# Shaping a minibinder against a Pseudomonadota kinase

A protein surface that mixes strands, loops and charged side chains poses a problem of balance: a binder must cover nonpolar atoms while replacing the water it strips from polar ones. Here the target was a kinase from Pseudomonadota, and the binder was a 72-residue helical miniprotein.

Target sequence: MLMVLGGLPGTGKTTIARELAARFPCAYLRIDTIEQALIRSAALEEVGPAGYAVACELARSNLALGMSVIADCVNPLPVTREAWRAVAASTSSGLLELEIVCSDPVEHRRRVESRKADISGHVPPTWEAVARHEYEAWTTSRLVIDSAVVSASEAATLILDRPRSQAAGE

Starting binder: MASKADVREIARLISEAQEEDPDRGIYNAFAAIEEYAKTSNSPVAQRFLERFPDRDEKLTVQEVFRVLRELA

Structure prediction before any mutation:
Amino acid sequence: MLMVLGGLPGTGKTTIARELAARFPCAYLRIDTIEQALIRSAALEEVGPAGYAVACELARSNLALGMSVIADCVNPLPVTREAWRAVAASTSSGLLELEIVCSDPVEHRRRVESRKADISGHVPPTWEAVARHEYEAWTTSRLVIDSAVVSASEAATLILDRPRSQAAGE
Amino acid sequence: MASKADVREIARLISEAQEEDPDRGIYNAFAAIEEYAKTSNSPVAQRFLERFPDRDEKLTVQEVFRVLRELA
Repeated sequence: MLMVLGGLPGTGKTTIARELAARFPCAYLRIDTIEQALIRSAALEEVGPAGYAVACELARSNLALGMSVIADCVNPLPVTREAWRAVAASTSSGLLELEIVCSDPVEHRRRVESRKADISGHVPPTWEAVARHEYEAWTTSRLVIDSAVVSASEAATLILDRPRSQAAGE
Repeated sequence: MASKADVREIARLISEAQEEDPDRGIYNAFAAIEEYAKTSNSPVAQRFLERFPDRDEKLTVQEVFRVLRELA
């Protein structure tokens, strides 16, 4: 199964992704980690779409081996969302698309501004960068989780307790 | 004053309805929450529903969750 956790920086998607990853065997792919490794290794200033391209191929390989995958990324555009759908389709895998939001703008800003770097070389974004981040509204099916309403543990329970016999299997 | 269990159930109903139907999920969530309010006799669910007397088609998921957070 492929689980894609999307959302702006500071919404708690990485915290929820790690909580999910602790509860079952999976490959955890964080696009920020991949991008920082590419930048550091190749002395690049930017990687363009390469982070998503690498993550999609790693996801495809793991899914083909029967390993579940959690992808952790902003997932801001129809093109990135469609790329993950193509990965799931090409491996005949179940797909769960998540949108992590924080409905409390004061708390969201606080999380962004108090965030510490947890990836070598990665500088967490400013609130201004998050506020202007390219992020297209979703027009397709996704599971919306509000991290201002539920904790990461509660979110993981909501995600894993979904009816599985009719939806995606697992 | 809100029950944590009621807040979690309403959040789940919103999340699942939106996943099932991205165009009408918010409206479908209201139907599910009305049923929950009746069967559980939940004051939180009643108060939540009272915040939306006109269920305008332009309601966003973020607006609906914001109201739930304020009741939590």

All structures and binding outcomes below are computational estimates, and none was measured. Each step was compared with the reference, the best design up to that point. The starting binder had no reliably modelled position on the target.

## Helices 1 and 4

Step 1 made K4R in binder helix 1, and predicted binding improved greatly. The complex now had a credible arrangement, with R4 forming a salt bridge to target E154 and a hydrogen bond to the backbone of target V149. Arginine's broad guanidinium group can probably serve both partners more readily than lysine's single amine. This became the reference.

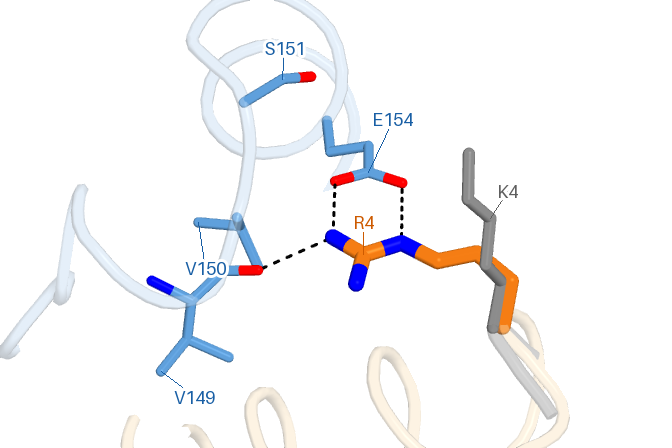
K4R beside target V149, V150, S151 and E154, with the old side chain gray, the new one orange and target residues blue. Only one of the repeated predictions is pictured each time, with dashes for its possible hydrogen bonds; the description keeps to bonds found in a majority of the models.

In step 2, Q62A in helix 4 was predicted to be deleterious. Glutamine had rested against V101 on a target strand, whereas alanine only grazed S103. A methyl group was probably too short to cover the valine, and Q62 stayed.

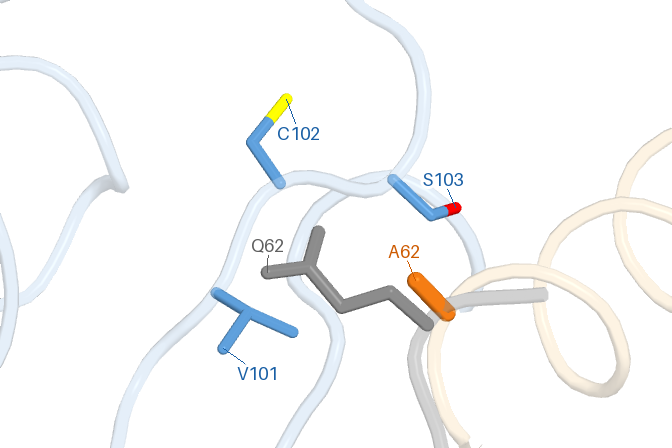
Q62A near target V101, C102 and S103.

Step 3 combined R8K, S15D and F65Q, and computed binding fell sharply, leaving no dependable model of the complex. In the reference, R8 had paired with target E154, S15 had hydrogen-bonded to the V144 backbone, and F65 had lain against V144 and D146. Any of the three mutations could have been responsible, and none was kept.

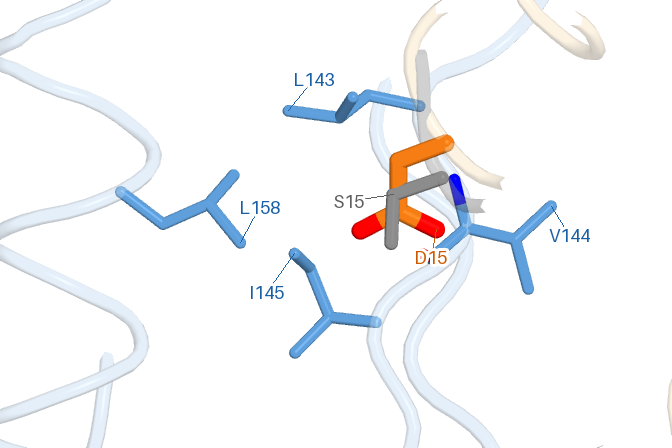
S15D overlaid on the earlier design's pose, with target L143, V144, I145 and L158.

With R8H alone in step 4, computed binding went down. Histidine still touched target E154, but the salt bridge was gone. Being shorter and mostly uncharged, it was probably a poorer partner for the carboxylate, so R8 remained.

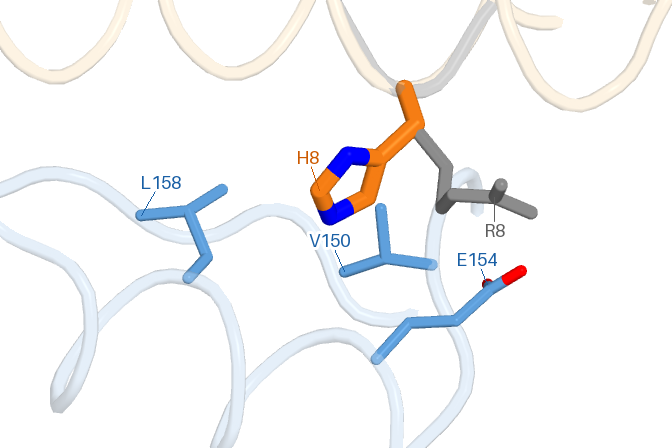
R8H with target V150, E154 and L158.

Step 5, S15V in helix 1, was expected to give a much weaker binder. Valine kept the contact with target L143 but had no hydroxyl to offer the V144 backbone. Binder Q18 picked up a hydrogen bond to that backbone, while binder E19 lost its hold on S141 and R142. The serine, which was retained, seemed to help align this stretch with the target strand.

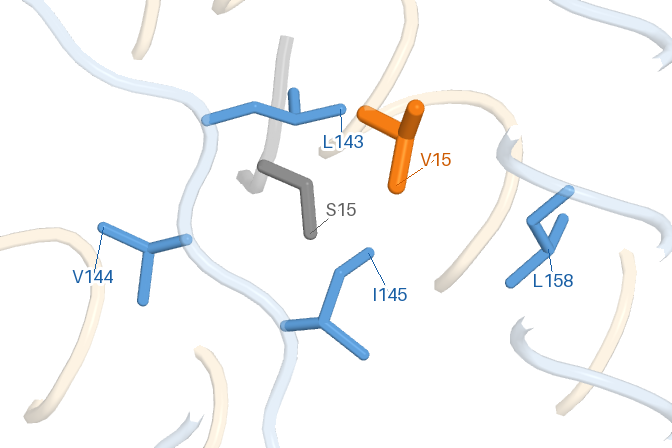
S15V beside target L143, V144, I145 and L158.

## The chain ends and helix 4

Step 6 paired K58D with A72Q, and the combination was predicted to be beneficial. Loop position 58 made no lasting target contact with either side chain. At the C-terminus, Q72 brushed target A148 and V149, which alanine had not consistently reached, while binder S15 and E19 lost contact with L143. These small shifts did not clearly explain the gain. Both mutations entered the reference.

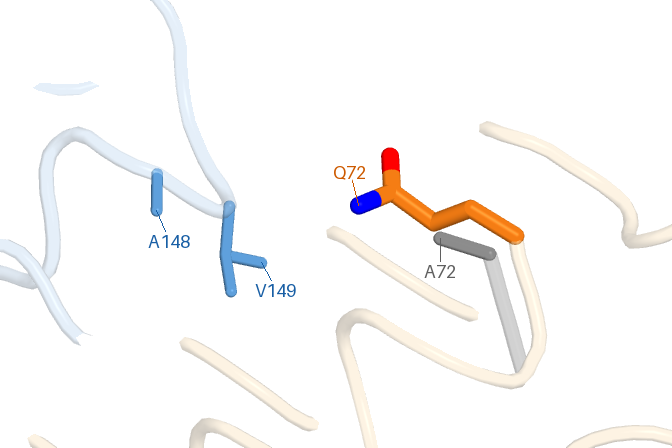
A72Q near target A148 and V149.

After A2G in step 7, predicted binding was reduced. Neither residue engaged the target, and binder E19 regained contact with L143, so the contacts offered no explanation. Glycine might have loosened the start of helix 1. A2 was kept.

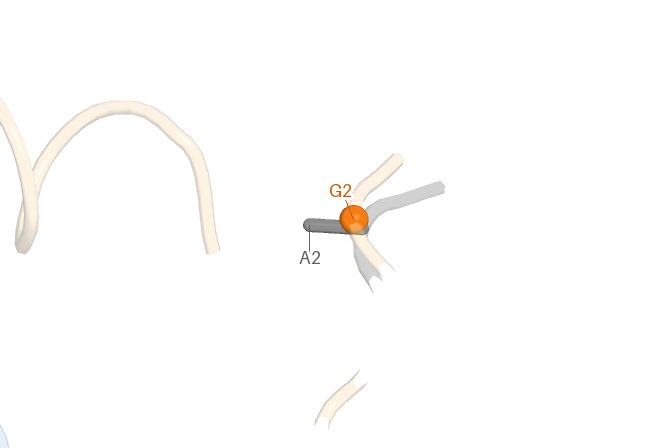
A2G, with no target residue close enough to be drawn.

Step 8 introduced R66E and R69A in helix 4, and computed binding dropped steeply. The binder could no longer be placed with confidence. R66 had only skimmed target S103, but R69 had formed a salt bridge with D104 and leaned on A148. Removing positive charge and adding a carboxylate near D104 was plausibly unfavorable, and both arginines stayed.

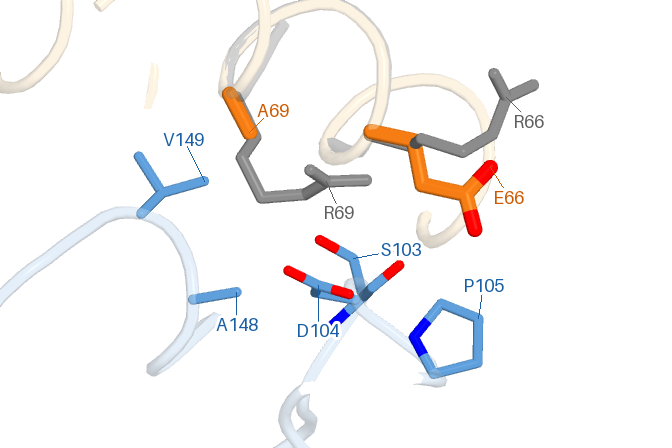
R69A and R66E overlaid on the earlier design's pose, with target S103, D104, P105, A148 and V149.

## Around the loop after helix 1

In step 9, Q18L, E19R and Q72L together were predicted to be strongly deleterious, and no trustworthy complex emerged. Q18 had contacted target V144, and Q72 had lightly met A148 and V149. E19 had made backbone hydrogen bonds with S141 and R142 and salt bridges with R162 and R164. Reversing its charge beside those arginines was a likely cause, though it was not tested alone. The set was discarded.

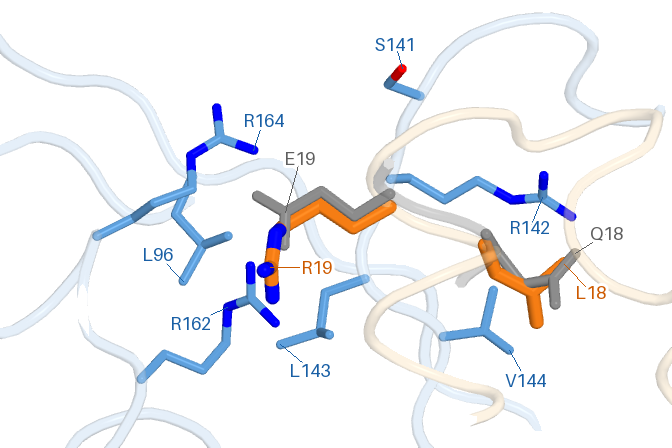
E19R and Q18L overlaid on the earlier design's pose, with target L96, S141, R142, L143, V144, R162 and R164.

R12K in helix 1, step 10, lowered predicted binding. Both side chains lay against target L158, and binder S15 regained contact with L143, so no lost interaction accounted for the result. Arginine may simply have covered the leucine better, and it was retained.

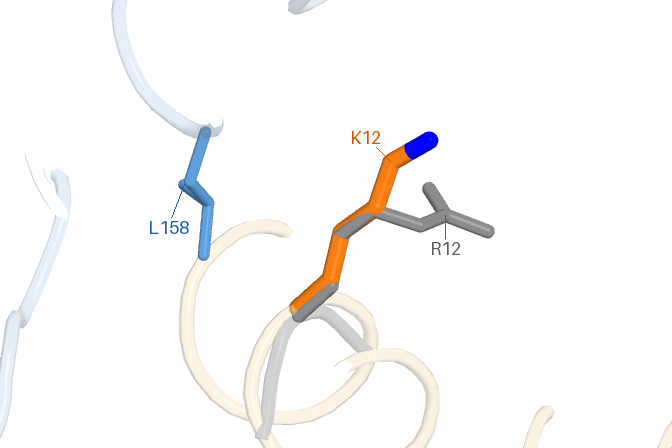
R12K beside target L158.

Step 11 joined A31S to Q72L and was expected to yield a weaker binder. Position 31, in helix 2, stayed clear of the target, and L72 grazed A148 and V149 much as glutamine had. Binder S15 and E19 returned to L143. The contacts left the decline unexplained, and neither mutation was kept.

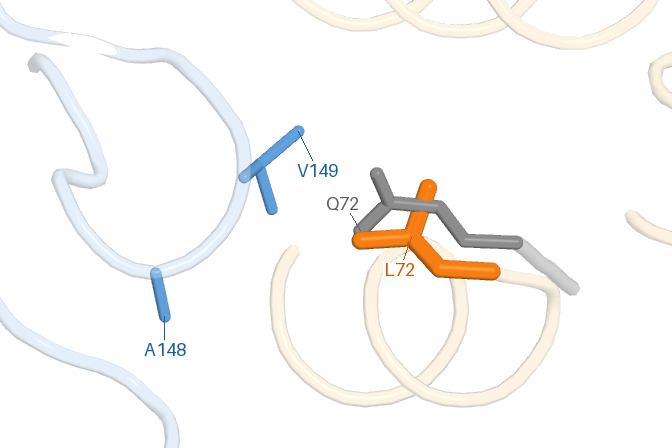
Q72L near target A148 and V149.

Step 12 brought P22I, V44L and Q62Y, and computed binding went up. Loop residue I22 kept proline's contacts with target T140 and S141 but not T139, and position 44, in helix 3, remained away from the interface. Y62 still covered V101, and also lay against E99 and hydrogen-bonded to E99 and R142, a role suited to a ring with a polar tip.

Elsewhere, binder R69 traded its D104 salt bridge for hydrogen bonding to S103, Q72 bonded to the A148 backbone, and Q18 and E19 gave up some contacts. The credit could not be divided among the three mutations, and all passed into the reference.

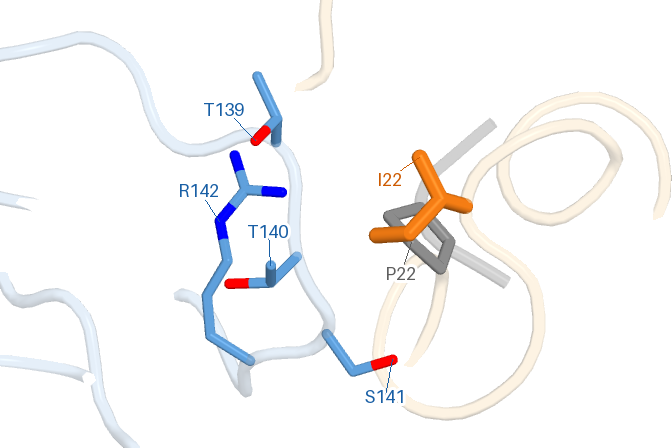
P22I with target T139, T140, S141 and R142.

## The strand face and its edge

With Y62D in step 13, predicted binding was greatly reduced. Aspartate lost the hydrogen bonds to target E99 and R142 and only skirted V101 and S103, although binder R69 recovered its salt bridge to D104. As with alanine earlier, a short side chain seemed unable to span this surface, and E99 may also have repelled the new charge. Y62 stayed.

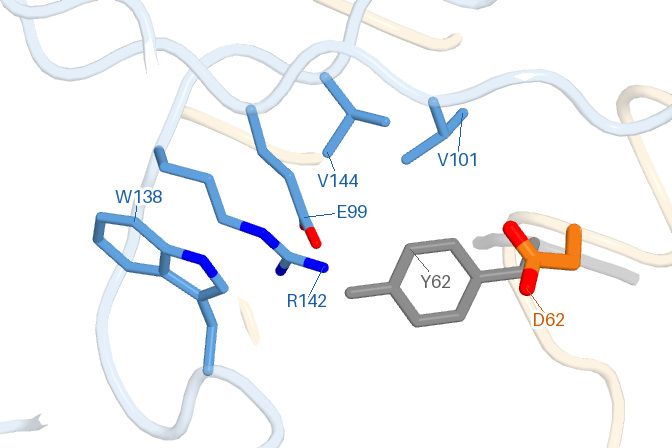
Y62D with target E99, V101, W138, R142 and V144.

Step 14 made R8L, E19P and R69Y, a set predicted to be highly deleterious. L8 touched target E154 without pairing with its charge. P19 met T140 but lacked glutamate's salt bridges to R162 and R164 and its backbone bond to S141. Y69 hydrogen-bonded to D104 in place of S103. Lost charge pairing was a plausible cause, and the reference was unchanged.

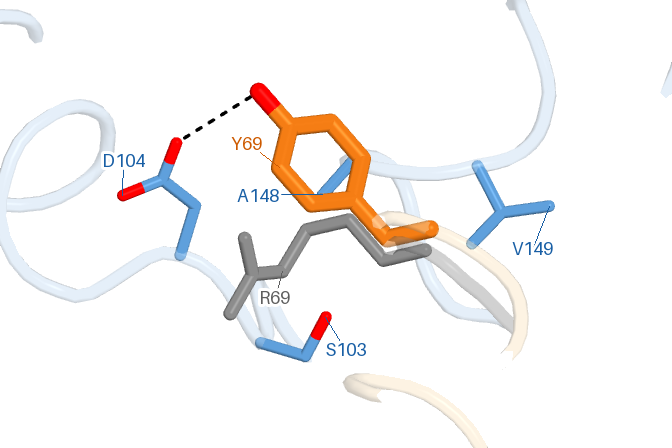
R69Y near target S103, D104, A148 and V149.

For R12E, S15Y and I22L in step 15, computed binding fell a long way, and the binder's placement became uncertain. R12 had covered target L158, I22 had met T140 and S141, and S15 had bonded to V144 through both backbone and side chain. Tyrosine may have been too bulky for that close approach, but its effect was not isolated. None was adopted.

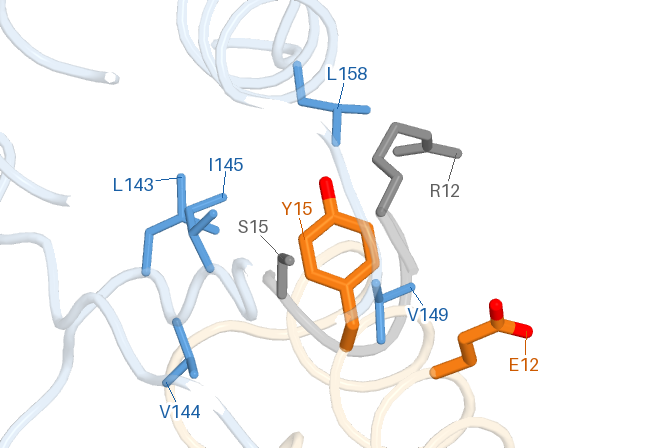
S15Y and R12E with target L143, V144, I145, V149 and L158.

Step 16, S15M with Q18M, was expected to bind far more weakly and gave no convincing complex. Methionine could replace neither the serine hydroxyl at target V144 nor the glutamine amide, which by now hydrogen-bonded to R142. This strand edge appeared to need polar partners, and both mutations were dropped.

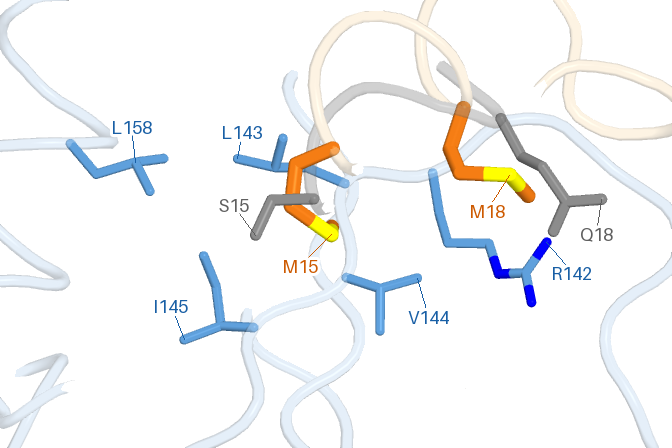
S15M and Q18M overlaid on the earlier design's pose, with target R142, L143, V144, I145 and L158.

## What the target asks of a binder

The best design came from step 12 and carried K4R, P22I, V44L, K58D, Q62Y and A72Q. It had a confidently modelled interface and was predicted to bind far better than the starting design.

Final binder: MASRADVREIARLISEAQEEDIDRGIYNAFAAIEEYAKTSNSPLAQRFLERFPDRDEDLTVYEVFRVLRELQ

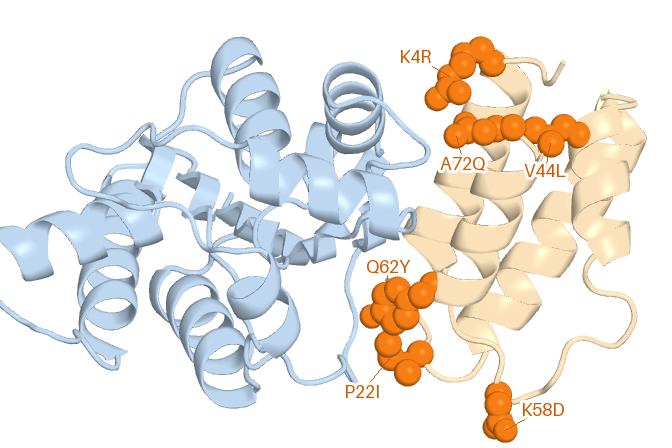
The whole final complex, with the target pale blue, the binder pale orange and side chains that differ from the start as orange spheres.

The predictions favored arginines along binder helix 1, with R4 and R8 facing target E154 and R12 covering L158. They favored a small hydroxyl side chain at binder position 15, against the V144 backbone. On evidence from combined mutations only, they also favored polar Q18 at target R142, acidic E19 at R162 and R164, and R69 by S103 and D104.

On helix 4, binder position 62 did best with a long side chain, with tyrosine reaching across target V101 to E99 and R142. Binder V61, F65 and L68 supplied nonpolar cover for target V144 and V149, though none was tested alone. The predictions argued against shortening position 62, making position 15 nonpolar or bulky, and removing or reversing the charges that complemented the target.